A nanobody against a winged helix-turn-helix protein

A phenylalanine in a surface loop, with a tryptophan nearby, marked the site on this target, a winged helix-turn-helix domain-containing protein from Halobacteriales. All structures here were predicted, and every judgement of binding was computed from them rather than measured.

Target sequence: MSERQPAEWMCNLDERIMELLKREGWATARHIERTMRMNASKGRSYERLRMLTYAGLVAPIFEDSTMYELTREGQMYLAGELDAQHQPRPNPQAV

Starting nanobody: QVQLQESGGGLVQPGGSLTLSCAASGYTHKIAYMGWFRQAPGKENEGVAAIKIKGGPITYADSVKGRFTISRDNAKDTVYLRMNSLKPEDTAIYYCASIEYPENEEDAEMYWGQGTQVTVSS

Modelled complex:
Amino acid sequence: MSERQPAEWMCNLDERIMELLKREGWATARHIERTMRMNASKGRSYERLRMLTYAGLVAPIFEDSTMYELTREGQMYLAGELDAQHQPRPNPQAV
Amino acid sequence: QVQLQESGGGLVQPGGSLTLSCAASGYTHKIAYMGWFRQAPGKENEGVAAIKIKGGPITYADSVKGRFTISRDNAKDTVYLRMNSLKPEDTAIYYCASIEYPENEEDAEMYWGQGTQVTVSS
């Protein structure tokens, strides 16, 4: 197993969210938030889900869905098979 | 509360077909989504297929696209998973799940059935 290669924009909560999705398959944003509240302030997990979505590491299972999945790229990241360190920085506010 | 009852699991040969059913009972008028998850022995849980109850979108895991079809009986609180071209890697316990449509999306809760075994082997 290779060591993960995080980007500068990534934080520990991002890893916990992706690990939860790997373990549980699809999960609602509510379930993710409740699970993470011991390690993050209220609302922080929703911010990270948005960032992880723009980076392509997680995705909602429907457009407008509150339920999320770990993408193939997210699975590769957790396995140390994706170098997020040298990927373009996501900008969730860009249009 | 919602109660979910799965049925239709069994033993089938590779390439075969099965149809799973999940009937919802109890307080069902707030169900927003229903779907299927599966867990193989020694593996992590995996979402398989989901359908929005009011004629909305359907989604599938990439591993089952083109082989599995989720559908709903509009007259009943029942969803079906038609599984074709079954492979040994589809062997798992299949769980039905429902998500209620709460006052706000942040309060969506999931309910689970007891599971039904699907085994694909020669």

Numbering ran sequentially along each chain, without an antibody scheme. At the start, the binder's CDR1 and CDR2 loops surrounded that phenylalanine, Phe62. In the binder's framework, Phe37 lay against target Trp26, Glu44 formed a salt bridge with target Lys22, and Asn45 hydrogen-bonded to the target backbone from Arg23 to Gly25. The acidic CDR3 loop reached target Arg30 and Arg34.

1. The first design combined Tyr33Phe, Pro57Ala and Ala108Lys. Tyr33 in CDR1 and Pro57 in CDR2 had rested against target Phe62, while Ala108 in CDR3 had grazed target Thr28 and Arg30. The edits were predicted to weaken binding. No reliable pose emerged, though a lysine so near target Arg30 may have been repelled.

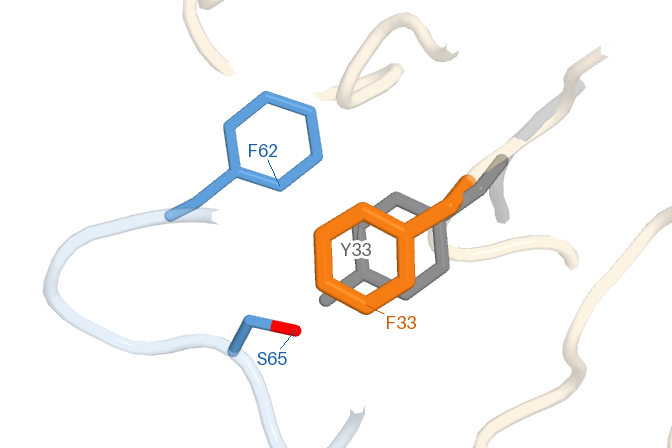
Tyr33Phe beside target Phe62 and Ser65, with the old side chain gray, the new one orange and target residues blue. These views use one predicted model apiece and draw its polar contacts as dashes; some don't hold up in repeat predictions, and the text doesn't count them.

2. Tyr33Ile and Glu106Ala, also made in the starting design, replaced a ring that met target Phe62 and a CDR3 glutamate that touched target Tyr46. Predicted binding weakened. The complex could not be modelled with confidence, and neither edit could be singled out.

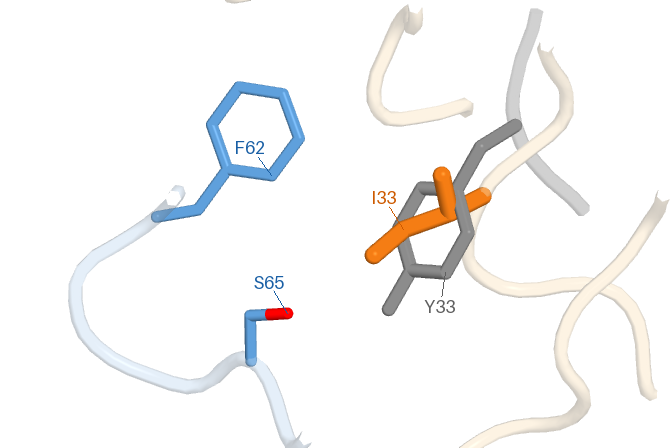
Tyr33Ile beside target Phe62 and Ser65.

3. Tyr33Ile was paired with Pro57Ala, altering two neighbours of target Phe62. This was predicted to strengthen binding greatly, and it became the best design so far. Both new residues still met Phe62, Ile33 also reached target Met67, and binder Lys52 gained a salt bridge with target Asp64. Smaller side chains probably let this target loop settle closer. Each edit had already appeared in a losing design, so the gain may have required both, or been masked by their earlier companions.

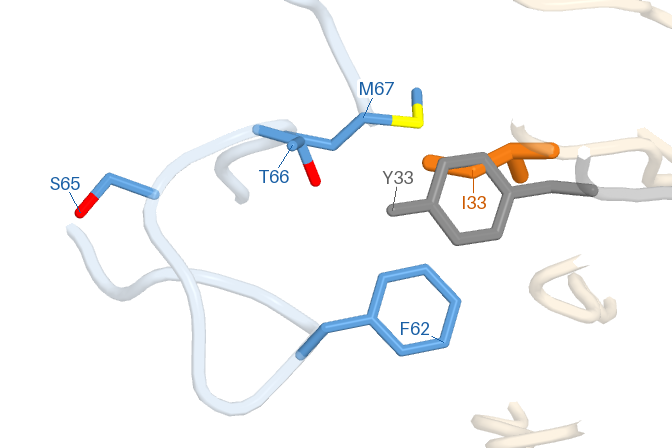
Tyr33Ile with target Phe62, Ser65, Thr66 and Met67.

4. On that new background came Ile33Phe, Ala57Val and Glu109Tyr. Ile33 had touched target Phe62 and Met67, Ala57 had touched Phe62, and Glu109 in CDR3 had paired with target Arg30 and Arg34. Binding was predicted to weaken sharply. No dependable structure resulted, but crowding around Phe62 and loss of the charge pairs were both plausible causes.

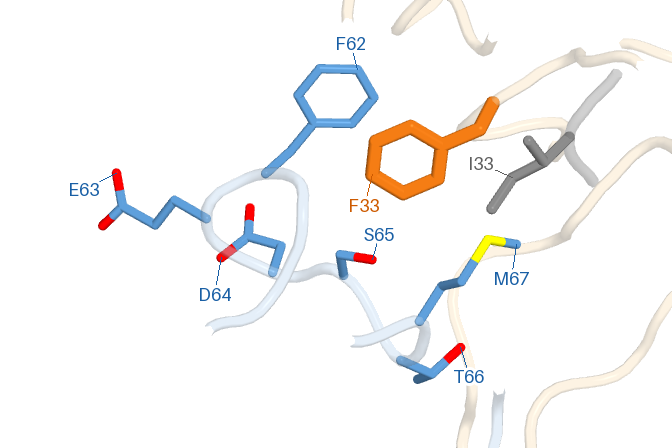
Ile33Phe against the target segment from Phe62 to Met67.

5. The next design carried Ile33Phe, Lys52Arg and Asp107Thr. Ile33 had lain against target Phe62 and Met67, Lys52 in CDR2 had touched Phe62 and bridged to target Asp64, and Asp107 in CDR3 had paired with target Lys42. Together the edits were predicted to weaken binding greatly, and the binder's placement became uncertain. Larger groups may have fitted poorly beside Phe62, while threonine offered no charge to the target lysine.

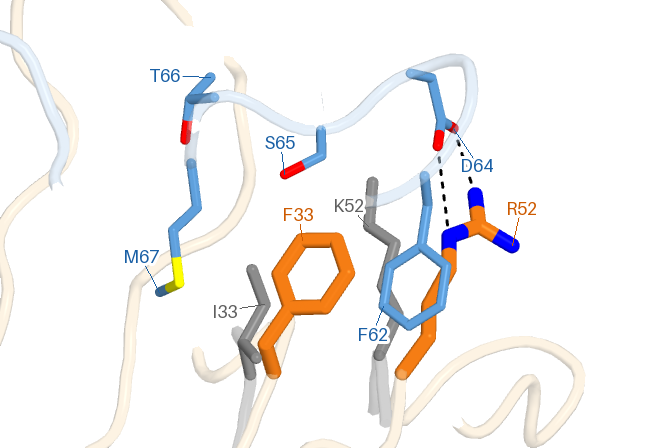
Ile33Phe and Lys52Arg near target Phe62, Asp64 and Met67.

6. Tyr101Ser and Met110Ser put two serines into CDR3. Tyr101 had only brushed target Thr66, whereas Met110 had nestled among target Ala27, Thr28, His31 and Met67. Predicted binding weakened steeply, with no trustworthy pose. Losing methionine seemed the likelier cause, since a short polar side chain could hardly fill the same space, but the edits were not tested apart.

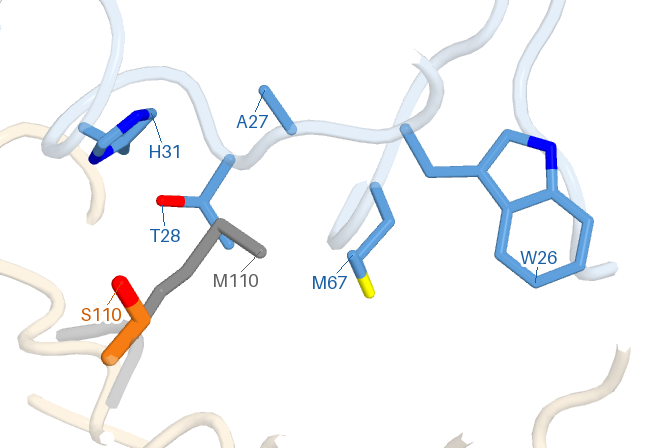
Met110Ser laid onto the earlier design's pose, among target Trp26, Ala27, Thr28, His31 and Met67.

7. Ile99Leu and Ala108Lys changed two CDR3 residues that touched target Thr28. Ile99 had also met target Met67, and the backbone of Ala108 had hydrogen-bonded to Thr28. The pair was predicted to weaken binding markedly and gave no convincing complex. As in design 1, lysine may have brought unwelcome bulk and charge, although leucine's different branching could also have mattered.

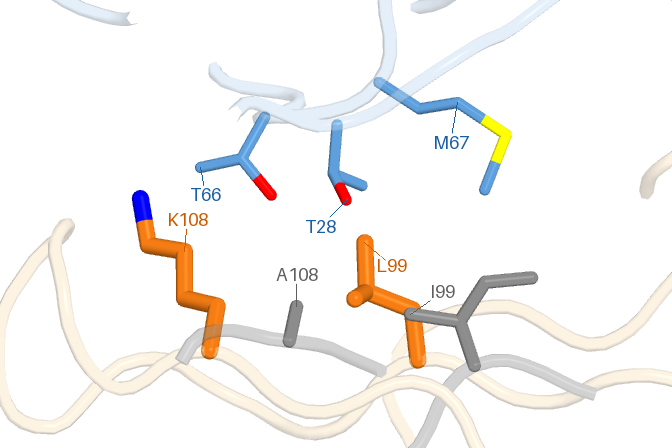
Ala108Lys and Ile99Leu with target Thr28, Thr66 and Met67.

8. Ile53Val trimmed a CDR2 residue with no consistent target contact, and Glu106Ala shortened one that had leaned on target Lys42. A large weakening of binding was predicted. Without a reliable pose, the contacts could not explain it. Glu106Ala had also featured in design 2, hinting that negative charge helped here.

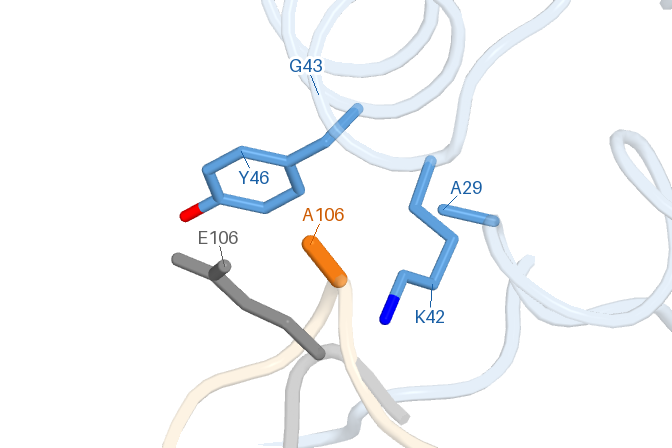
Glu106Ala near target Ala29, Lys42, Gly43 and Tyr46.

9. Ile33Leu, Thr59Ser and Glu109Asp came together. Ile33 had contacted target Phe62 and Met67, and Glu109 had bridged to target Arg30 and Arg34. Thr59 in CDR2 had touched target Trp26, Ile61 and Phe62 while hydrogen-bonding to the Ile61 backbone. The edits were predicted to strengthen binding, and all three were carried forward in the best design so far. Leu33 kept both neighbours, and Ser59 kept the hydrogen bond but left Trp26. Asp109 gave up the salt bridges, lying against Arg30 and hydrogen-bonding to target Thr28. Binder Pro102 now touched Arg30, and the backbones of binder Asn104 and Glu105 hydrogen-bonded to it, while Glu106 and Ala108 lost their respective contacts with target Lys42 and Thr28. The shorter acid may have helped CDR3 close around Arg30, though no edit was isolated.

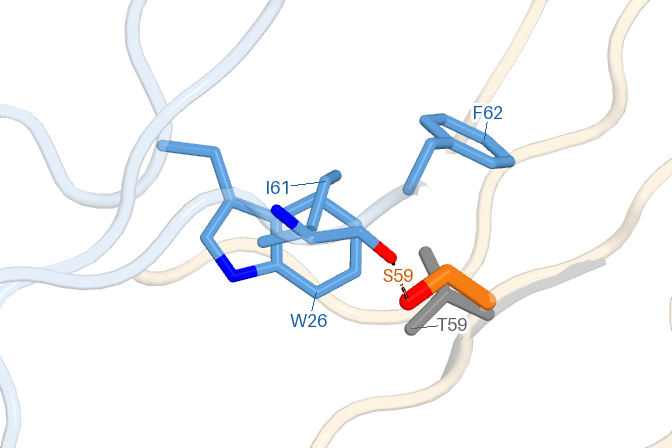
Thr59Ser with target Trp26, Ile61 and Phe62.

10. Asp109Glu and Met110Ile followed. Asp109 had bonded to target Thr28 and touched Arg30, and Met110 had contacted target Ala27, Thr28, His31 and Met67. Binding was predicted to weaken greatly. Glu109 regained a salt bridge with Arg30, but Ile110 reached only Met67. The pose shifted, breaking the framework's salt bridge to target Lys22 and its backbone bond to target Arg23. A shorter, branched residue probably could not match methionine's reach.

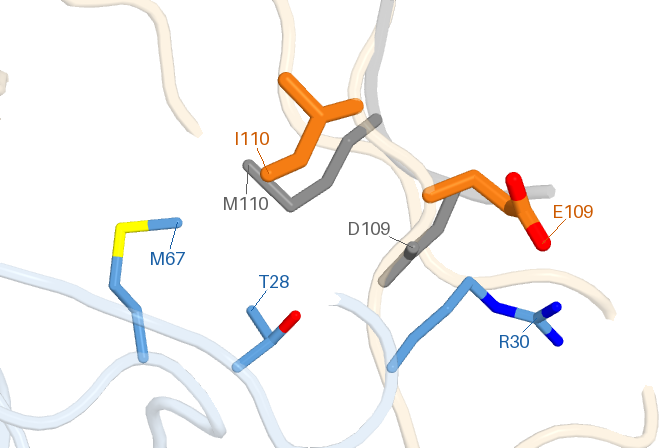
Met110Ile and Asp109Glu near target Thr28, Arg30 and Met67, with the old binder laid onto the new pose.

11. Ser59Leu, Asp107Gln and Asp109Gln replaced three hydrogen-bonding residues. Ser59 had bonded to the target's Ile61 backbone, Asp107 through its own backbone to target Arg30, and Asp109 to target Thr28. The combination was predicted to weaken binding severely, leaving the pose unresolved. Leucine's lack of a hydroxyl and the removal of two negative charges near a basic surface may both have contributed.

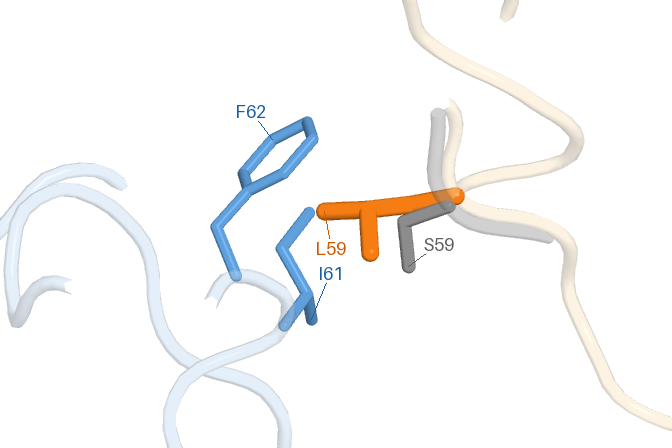
Ser59Leu laid onto the earlier design's pose, beside target Ile61 and Phe62.

12. Ile99Leu was combined with Glu105Pro in CDR3. Ile99 had touched target Thr28 and Met67, while Glu105 had paired with target Lys42 and bonded through its backbone to target Arg30. Predicted binding weakened substantially. Leu99 only skimmed target Thr28 and Thr66, and binder Pro105 and Glu106 met target Tyr46. Binder Ser59 lost target Ile61, and Pro102 lost Arg30. Proline, uncharged and restrictive, may have redirected the loop.

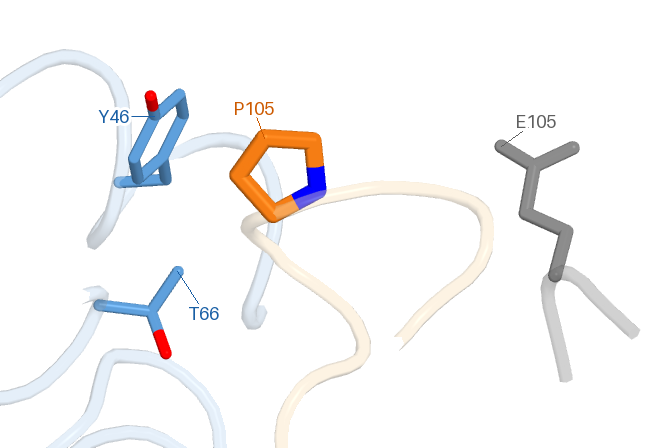
Glu105Pro near target Tyr46 and Thr66, with the old binder laid onto the new pose.

13. Glu105Ser and Asp109Arg exchanged two acids beside target Arg30, the first paired with target Lys42 and the second bonded to target Thr28. These edits were predicted to weaken binding greatly. No credible arrangement was found, but losing both acids and placing an arginine near Arg30 probably spoiled the charge match.

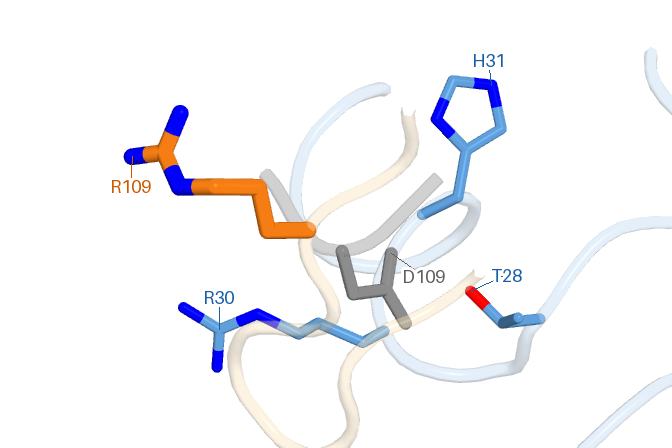
Asp109Arg laid onto the earlier design's pose, near target Thr28, Arg30 and His31.

14. Lys52Trp and Asp107Trp introduced two tryptophans. Lys52 had engaged target Phe62 and Asp64, and the Asp107 backbone had bonded to target Arg30. Modelled binding weakened sharply, and the binder could not be placed reliably. Tryptophan could not supply the salt bridge to Asp64, and either ring may have been too large.

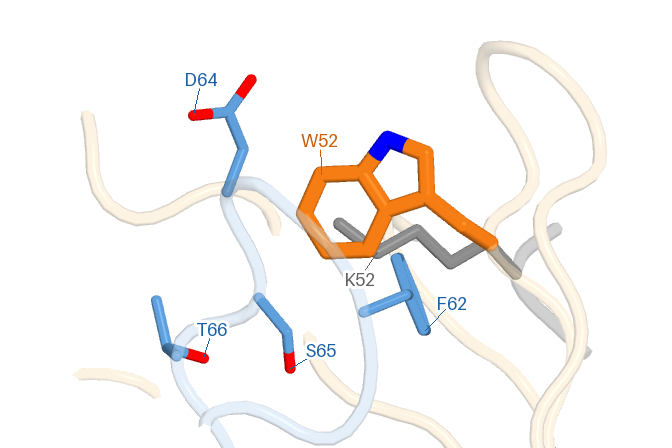
Lys52Trp with target Phe62, Asp64, Ser65 and Thr66.

15. Glu105Ala, Asp107Asn and Asp109Glu altered three neighbours of target Arg30. Glu105 had also paired with target Lys42, and Asp109 had bonded to target Thr28. The edits were predicted to weaken binding by a wide margin. Ala105 met target Tyr46, Asn107 made only glancing contacts, and the backbone of binder Glu106 lost its bond to target Arg34. Glu109 bridged to both arginines, which apparently could not compensate for the lost interactions.

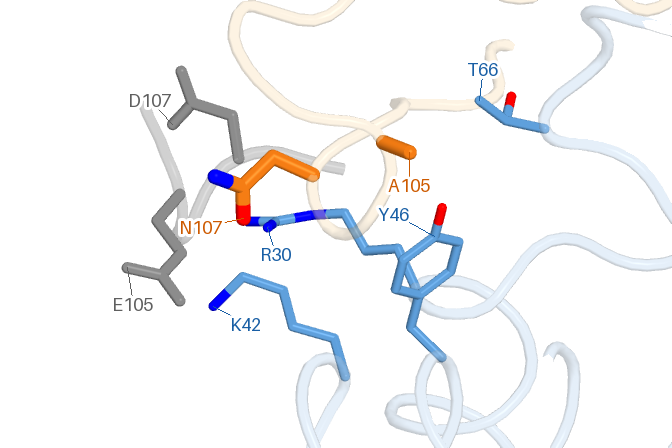
Glu105Ala and Asp107Asn near target Arg30, Lys42 and Tyr46, with the old binder laid onto the new pose.

16. Leu33Ile and Ile99Leu swapped isomers beside target Met67, where Leu33 had also touched target Phe62, and Ile99 target Thr28. Binding was predicted to weaken greatly. Ile33 lost Met67, whereas Leu99 kept both partners. Binder Asn104 and Glu105 lost their bonds to target Arg30, and the salt bridge to target Lys42 disappeared. Ile33 had served in design 3, while Ile99Leu appeared only in losing designs, so branching at position 99 may have helped to position CDR3.

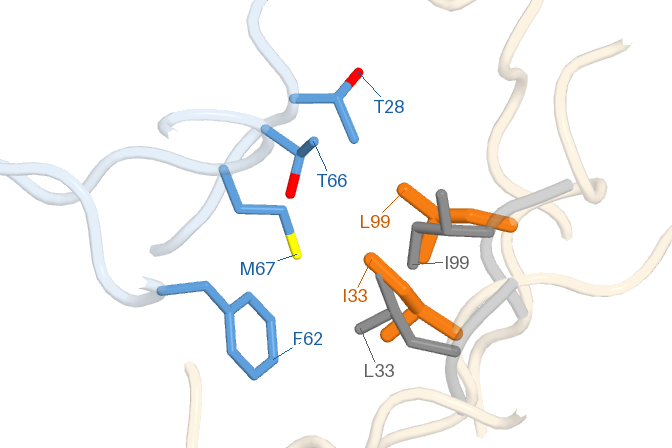
Leu33Ile and Ile99Leu with target Thr28, Phe62, Thr66 and Met67.

Design 9 was the best overall. It carried Tyr33Leu, Pro57Ala, Thr59Ser and Glu109Asp relative to the start, had a confidently modelled interface, and was predicted to bind far more strongly.

Final sequence: QVQLQESGGGLVQPGGSLTLSCAASGYTHKIALMGWFRQAPGKENEGVAAIKIKGGAISYADSVKGRFTISRDNAKDTVYLRMNSLKPEDTAIYYCASIEYPENEEDADMYWGQGTQVTVSS

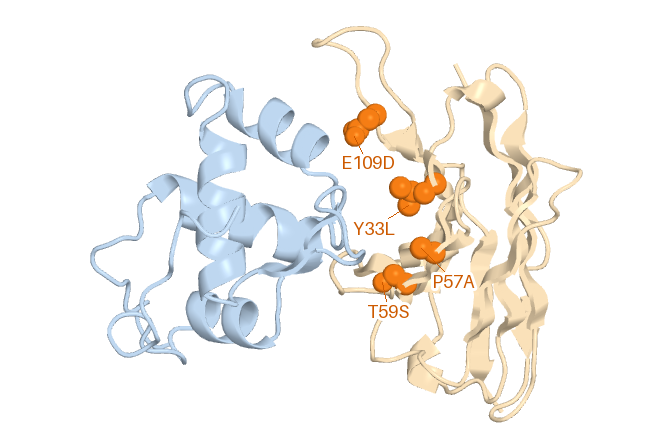
The final complex, with the target pale blue, the binder pale orange and side chains that differ from the start as orange spheres.

Around target Phe62, the predictions favored modest binder side chains: an aliphatic residue at 33, alanine at 57 and a small hydroxyl-bearing residue at 59 to bond with the target's Ile61 backbone. Binder Lys52 supplied the partner for target Asp64. Framework Phe37, Glu44 and Asn45 held the target stretch from Lys22 to Trp26, but were never varied.

In CDR3, the predictions favored Ile99 and the long, flexible Met110 against target Thr28 and Met67, aspartate at 109, and an acidic stretch from 105 to 107 whose backbone bonded to target Arg30 and Arg34. They disfavored designs that added bulk near Phe62, removed CDR3 acids, put positive charge at 108 or 109, or reshaped 99 or 110. Because every design combined edits, these preferences remained inferences about individual positions.